# Designing a minibinder against a DUF5082 protein

The target is a DUF5082 domain-containing protein from Enterococcus.

Target sequence: MGTVEKQRKLQDLEEQFYQNKRQIHRQQEEIDHQLVNFRKETGQLVQKIMYLTKNDHWDSRQFYHQMEAIDRNLIHTAQNYARQLEEKEQELTRSYRKETERINETNY

Starting binder: MTRAERVERLIDEMRYWLANGPSSGPLQPIKPEFVEALIEFLEETFDSLGEEEAEELLDAFEEFLRRYAR

Predicted structure:
Amino acid sequence: MGTVEKQRKLQDLEEQFYQNKRQIHRQQEEIDHQLVNFRKETGQLVQKIMYLTKNDHWDSRQFYHQMEAIDRNLIHTAQNYARQLEEKEQELTRSYRKETERINETNY
Amino acid sequence: MTRAERVERLIDEMRYWLANGPSSGPLQPIKPEFVEALIEFLEETFDSLGEEEAEELLDAFEEFLRRYAR
């Protein structure tokens, strides 16, 4: 394998790696945006419900507790997905290092 | 549109969204739990509210659906 061909393969590999890494980072940003937006919108609605019903004979504690449980599930789900994305990036990095080493070894 | 008709429309819209509104995001599994809690609130509590409070809540629910359930 000639030096020019080796350099082209390493460049192609690097370009693909950074494209894939950017895609993972976009997915991380998207989950952060979805989490923030969902909590903001649902929190505003729950706050208005609690305010407008405060003088009724309705026991709002059960409703609020249910909303808190949903919020905890949301945060947990987002954390699990973010962890999966971090694992994907680590695997992507390991694959890139292995393939780079393989290409360099074929020069010997 | 009457208060009762607005409530029925909201519940129908939320049920339609649960059945046919696929947010493909990773947080989609949580939406049904939240929406079902809202439907339960509307069905169990709404009739006990004063007219002004009910109107403000209906406006808030309708705005929430426009912003989030797309």

All structures and binding effects described here are predicted by computation rather than measured in a laboratory.

## Helices 2 and 3 along the target

We begin with Y68M, in the binder's helix 3, where the tyrosine rests on target F38. This substitution is predicted to be strongly beneficial, and it is carried into the running best. Methionine keeps F38 and also reaches target E41, while contacts shift in the binder loop holding P26 and L27. A flexible side chain may fit this spot more easily than a rigid ring.

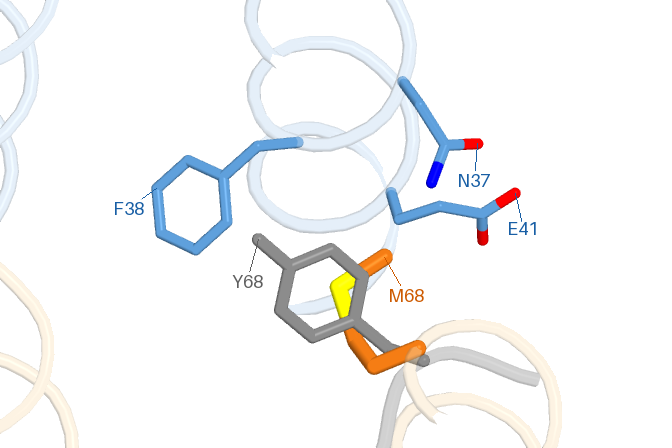
Y68M beside target N37, F38 and E41, with the old side chain gray, the new one orange and target residues blue. Each close-up shows one of several predicted models, with close polar atoms joined by dashes; the text follows the consensus of the predictions, so the two can differ.

One turn back, we try F64W on a binder ring that lies against target E41 and L45. The prediction is neutral, so phenylalanine stays. Tryptophan preserves both contacts and hydrogen-bonds to target T42. There seems to be room for it, but little reward.

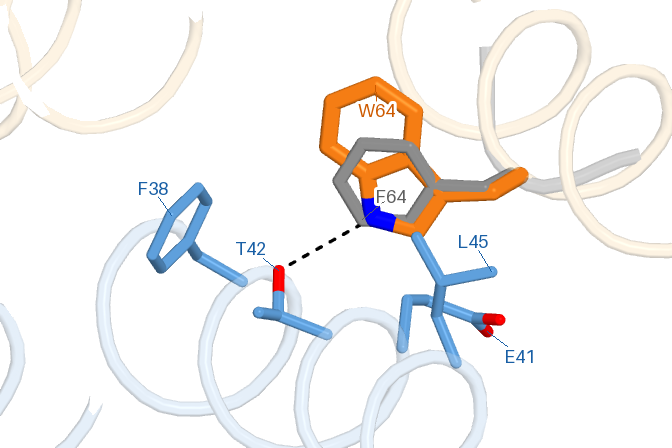
F64W with target F38, E41, T42 and L45.

Next is S48T in binder helix 2, whose serine hydrogen-bonds to target D56. This too is predicted to be neutral. Threonine hardly reaches D56, which suggests that the bond contributes little.

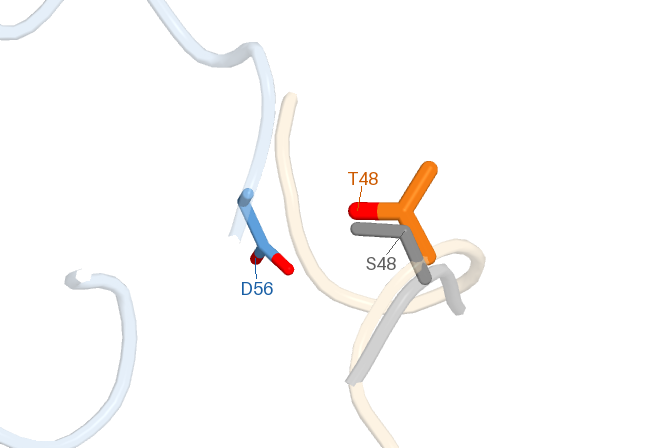
S48T with target D56.

Earlier in that helix, E33Y replaces a glutamate leaning on target I70. The predicted effect is negligible. Tyrosine touches the same isoleucine and finds no new partner for its ring.

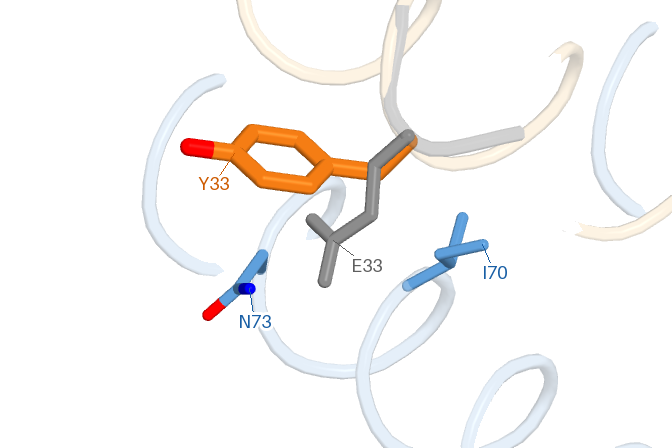
E33Y with target I70 and N73.

Now we combine L38N, E53Q, E56D and R67M. Binder L38 touches target L45 and F63, both glutamates touch target L52, and the arginine forms a salt bridge with target E41. The set is predicted to be severely deleterious, and the model can no longer place the binder reliably. Putting a polar amide on a hydrophobic patch and removing a charge pair are both plausible causes, but we cannot separate them.

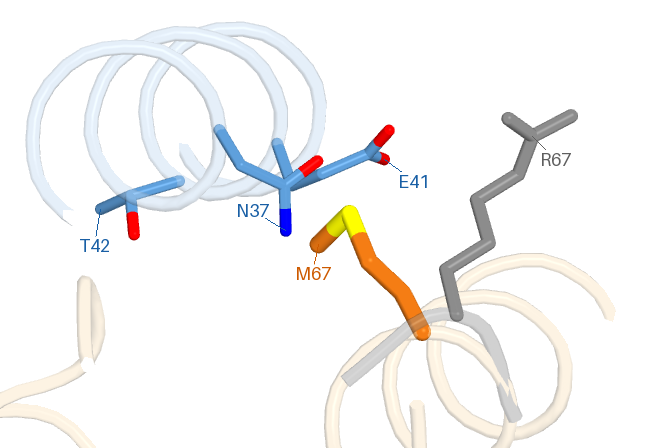
R67M, laid onto the earlier design's pose, with target N37, E41 and T42.

## The loop and the helical face

This step joins G25Y and L27W in the binder's loop with L38Y and F64M. Binder G25 grazes target Q34 and L27 touches target F38, while binder L38 and F64 share target L45. A strongly deleterious effect is predicted. Binder W27 hydrogen-bonds to target Q34 and spreads over L74, T77, A78 and Y81, and binder Y38 also reaches further. Yet Y25 finds no stable partner, and binder M64 lets go of target E41. The added bulk may disturb the fit, so more contact need not mean a better design.

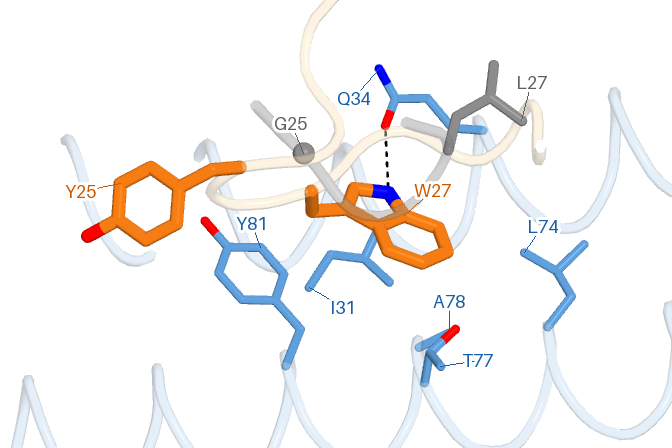
L27W and G25Y, with the old binder laid onto the new pose, near target I31, Q34, L74, T77, A78 and Y81.

In helix 3 we try E53P, L57M and F64W. The old residues touch, respectively, target L52, target I49 and L52, and target E41 and L45. Together they are predicted to be neutral, and none is kept. Proline nearly loses L52, methionine keeps the leucine's partners, and tryptophan again bonds to target T42. Small gains and losses may cancel.

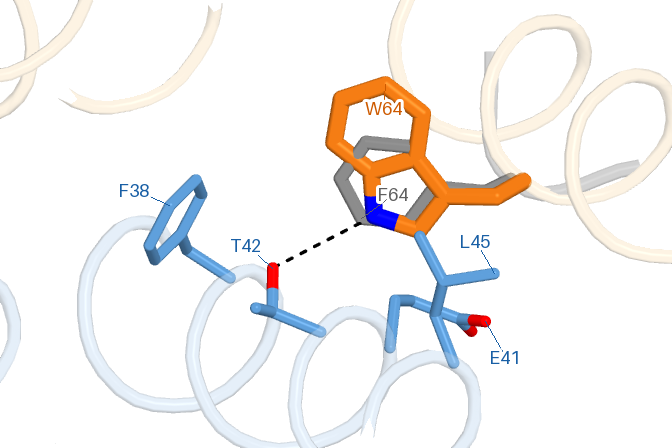
F64W in this combination, with target F38, E41, T42 and L45.

Helix 2 now receives E33N, F34A, F41W and E44K. Binder E33 touches target I70, and binder F34 covers target F38, T42, M67 and I70. Binder F41 sits among target I49, T53, W58 and F63, while E44 just brushes that tryptophan. The combination is predicted to be highly deleterious, leaving no dependable bound structure. Hollowing out one hydrophobic contact while crowding another could explain it, though no substitution is tested alone.

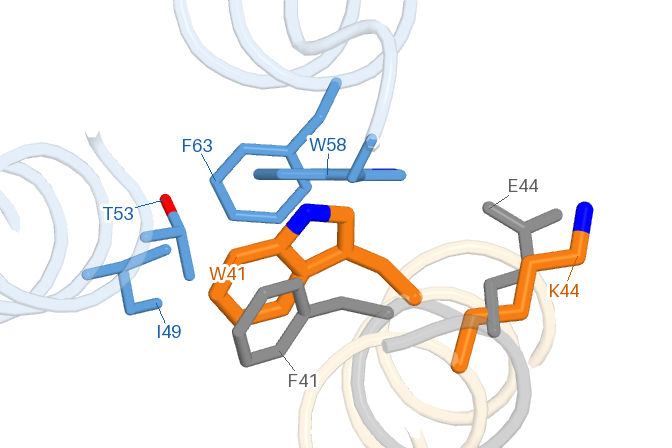
F41W and E44K, laid onto the earlier design's pose, with target I49, T53, W58 and F63.

Then come I30L, E40R, E56L and F64L. Binder I30 touches target F38, I70 and N73, and E40 skims target Q62 and Q66. Binder E56 rests on target L52, and F64 on target E41 and L45. Again the prediction is strongly deleterious. The binder's placement becomes too uncertain for contacts to explain why.

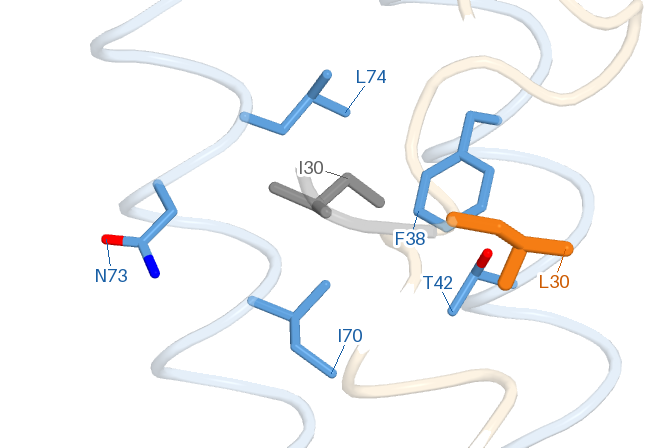
I30L, laid onto the earlier design's pose, with target F38, T42, I70, N73 and L74.

Back in the loop, P26N replaces a proline nestled against target I31, Q34, T77 and A78. It is predicted to be deleterious. Asparagine touches target I31 and Y81 and makes backbone hydrogen bonds with Q34 and Y81, but binder L27 loses target F38 and binder I30 loses target I70. Proline's rigidity probably helps position its neighbors.

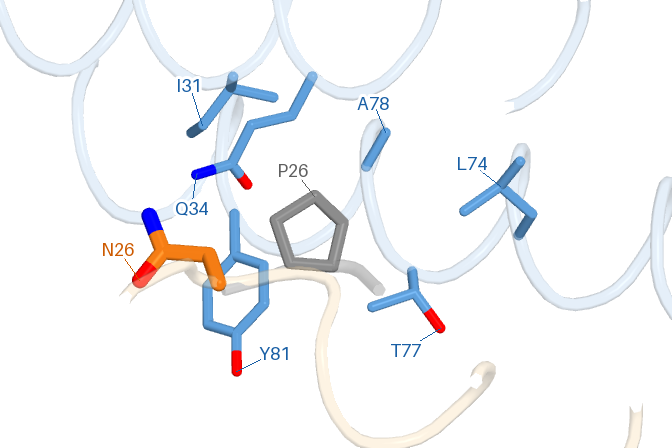
P26N with target I31, Q34, L74, T77, A78 and Y81.

## Around target W58 and F63

We next combine F41M, L57M and R67K. Binder F41 contacts target I49, T53, W58 and F63, L57 contacts target I49 and L52, and R67 pairs with target E41. This step is predicted to be beneficial, and all three substitutions join the running best. Binder M41 gives up target T53, which binder T45 picks up, while M57 and K67 retain their predecessors' partners. Binder E56 also gains a salt bridge to target K48. Pliable methionines may let the helices settle, although the credit belongs to the set.

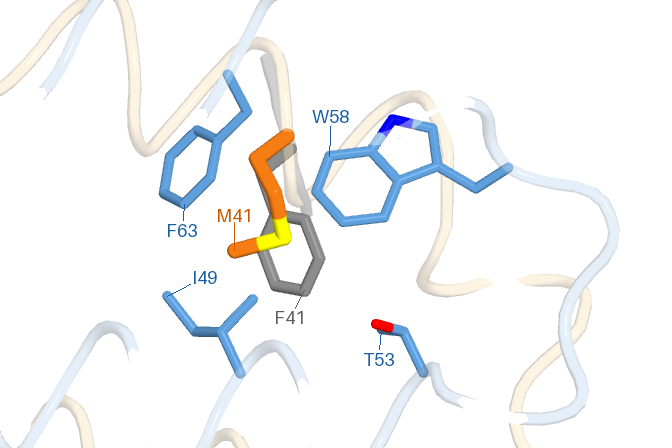
F41M with target I49, T53, W58 and F63.

A37V enlarges a helix 2 alanine that touches target Q66. The predicted result is neutral, so alanine remains. Valine adds target F63, M67 and I70, while binder I30 slips off target F38, perhaps offsetting the gain.

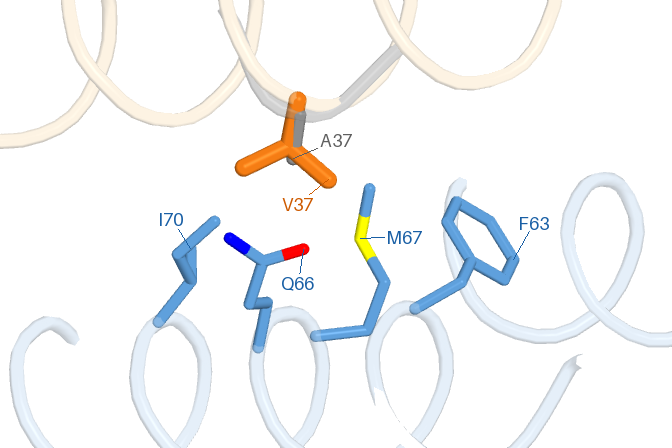
A37V with target F63, Q66, M67 and I70.

With T45V, we swap a hydroxyl for a methyl on a binder residue lying against target T53 and W58. No real change is predicted. Valine keeps both and adds target D56, so shape may matter more here than the hydroxyl.

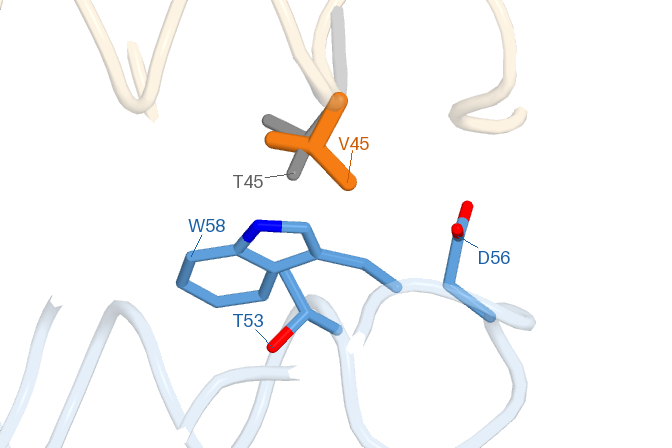
T45V with target T53, D56 and W58.

The following step is E44D, S48I and E56N. Binder E44 now hydrogen-bonds to target W58 and binder S48 to target D56, while binder E56 pairs with target K48 and touches L52. These substitutions are predicted to be very deleterious. Binder D44 and I48 make no lasting contact, and N56 keeps only target L52. Losing these polar links together may cost far more than loosening one did with S48T.

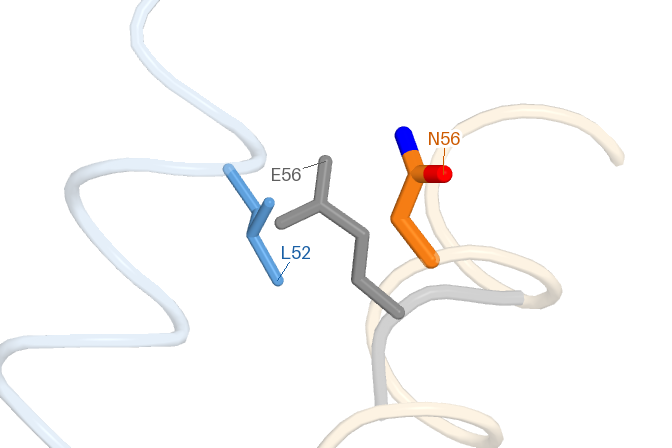
E56N, with the old binder laid onto the new pose, beside target L52.

## Between target F38 and L74

Here we make G25S, L27F, F34V and A37V. Binder G25 barely reaches target Q34 and Y81, and L27 touches target Q34, F38 and L74. Binder F34 covers target F38, T42, M67 and I70, and A37 touches target Q66. The prediction is beneficial, and all four enter the running best. Serine hydrogen-bonds to target Q34, and binder F27 extends to target I31, L35, T77 and A78. Binder V34 keeps only target F38 and I70, but V37 takes over target M67. Hydrophobic bulk seems usefully redistributed. Since A37V was neutral alone, the gain probably needs at least some of its companions.

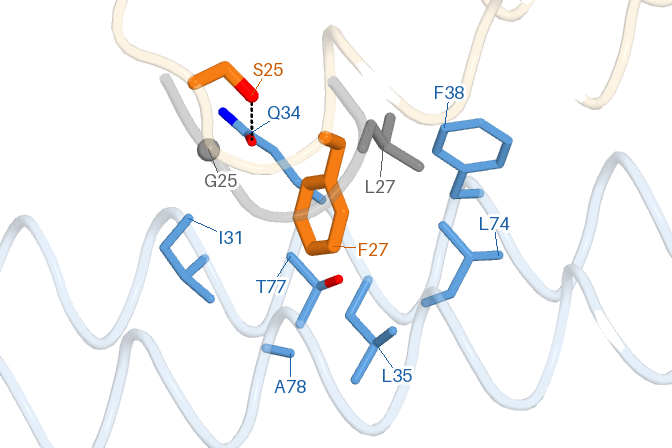
L27F and G25S with target I31, Q34, L35, F38, L74, T77 and A78.

We then try F27L, L38H and E53D. Binder F27 fills the space between target F38 and L74 and their neighbors, binder L38 touches target L45, and binder E53 touches target L52. The set is predicted to be deleterious and is dropped. Leucine holds only F38 and L74, histidine trades L45 for target M67, and aspartate keeps L52. Thinner hydrophobic packing is a likely cause.

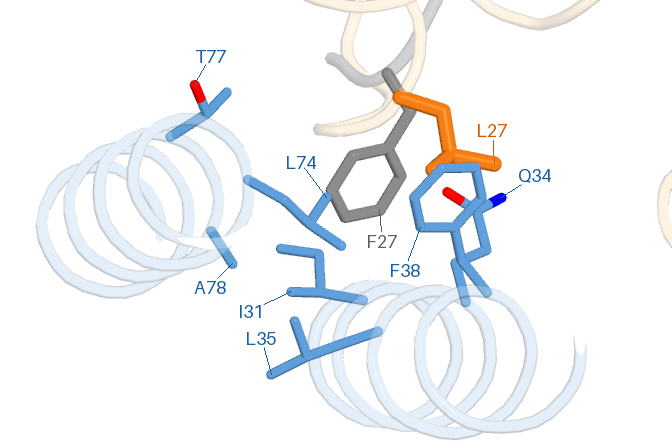
F27L with target I31, Q34, L35, F38, L74, T77 and A78.

## The whole interface

The overall best design carries G25S, L27F, F34V, A37V, F41M, L57M, R67K and Y68M. It is predicted to be much better than the start, with a confidently modelled interface.

Final binder: MTRAERVERLIDEMRYWLANGPSSSPFQPIKPEVVEVLIEMLEETFDSLGEEEAEEMLDAFEEFLRKMAR

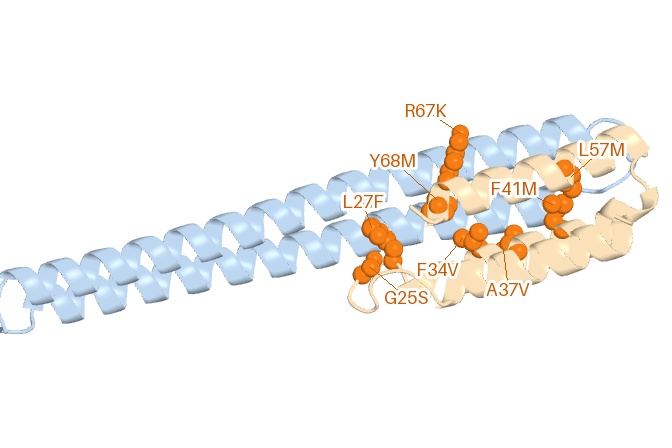
The final complex, with the target pale blue, the binder pale orange and side chains that differ from the start as orange spheres.

So what does this target want? The predictions favor a long hydrophobic face, running from target I31 and L74, past F38 and L45, to I49 and W58. In the binder's loop, they favor proline at 26 and, as part of a set, serine at 25 and phenylalanine at 27. Helix 2 contributes I30, compact valines at 34 and 37, leucine at 38 and methionine at 41. Helix 3 supplies M57, F61, an aromatic ring at 64 and a flexible methionine at 68, the clearest single gain.

Around that face, the favored design keeps binder E44 reaching target W58, binder E56 paired with target K48, and a positive side chain at binder 67 facing target E41. Binder positions 33, 45 and 48 tolerate the single substitutions tried.

The predictions argue against asparagine at binder 26. They also suggest avoiding polar or bulky replacements at binder 38, dropping the ring at 64 and replacing the glutamate at 56, although those warnings rest only on combined substitutions.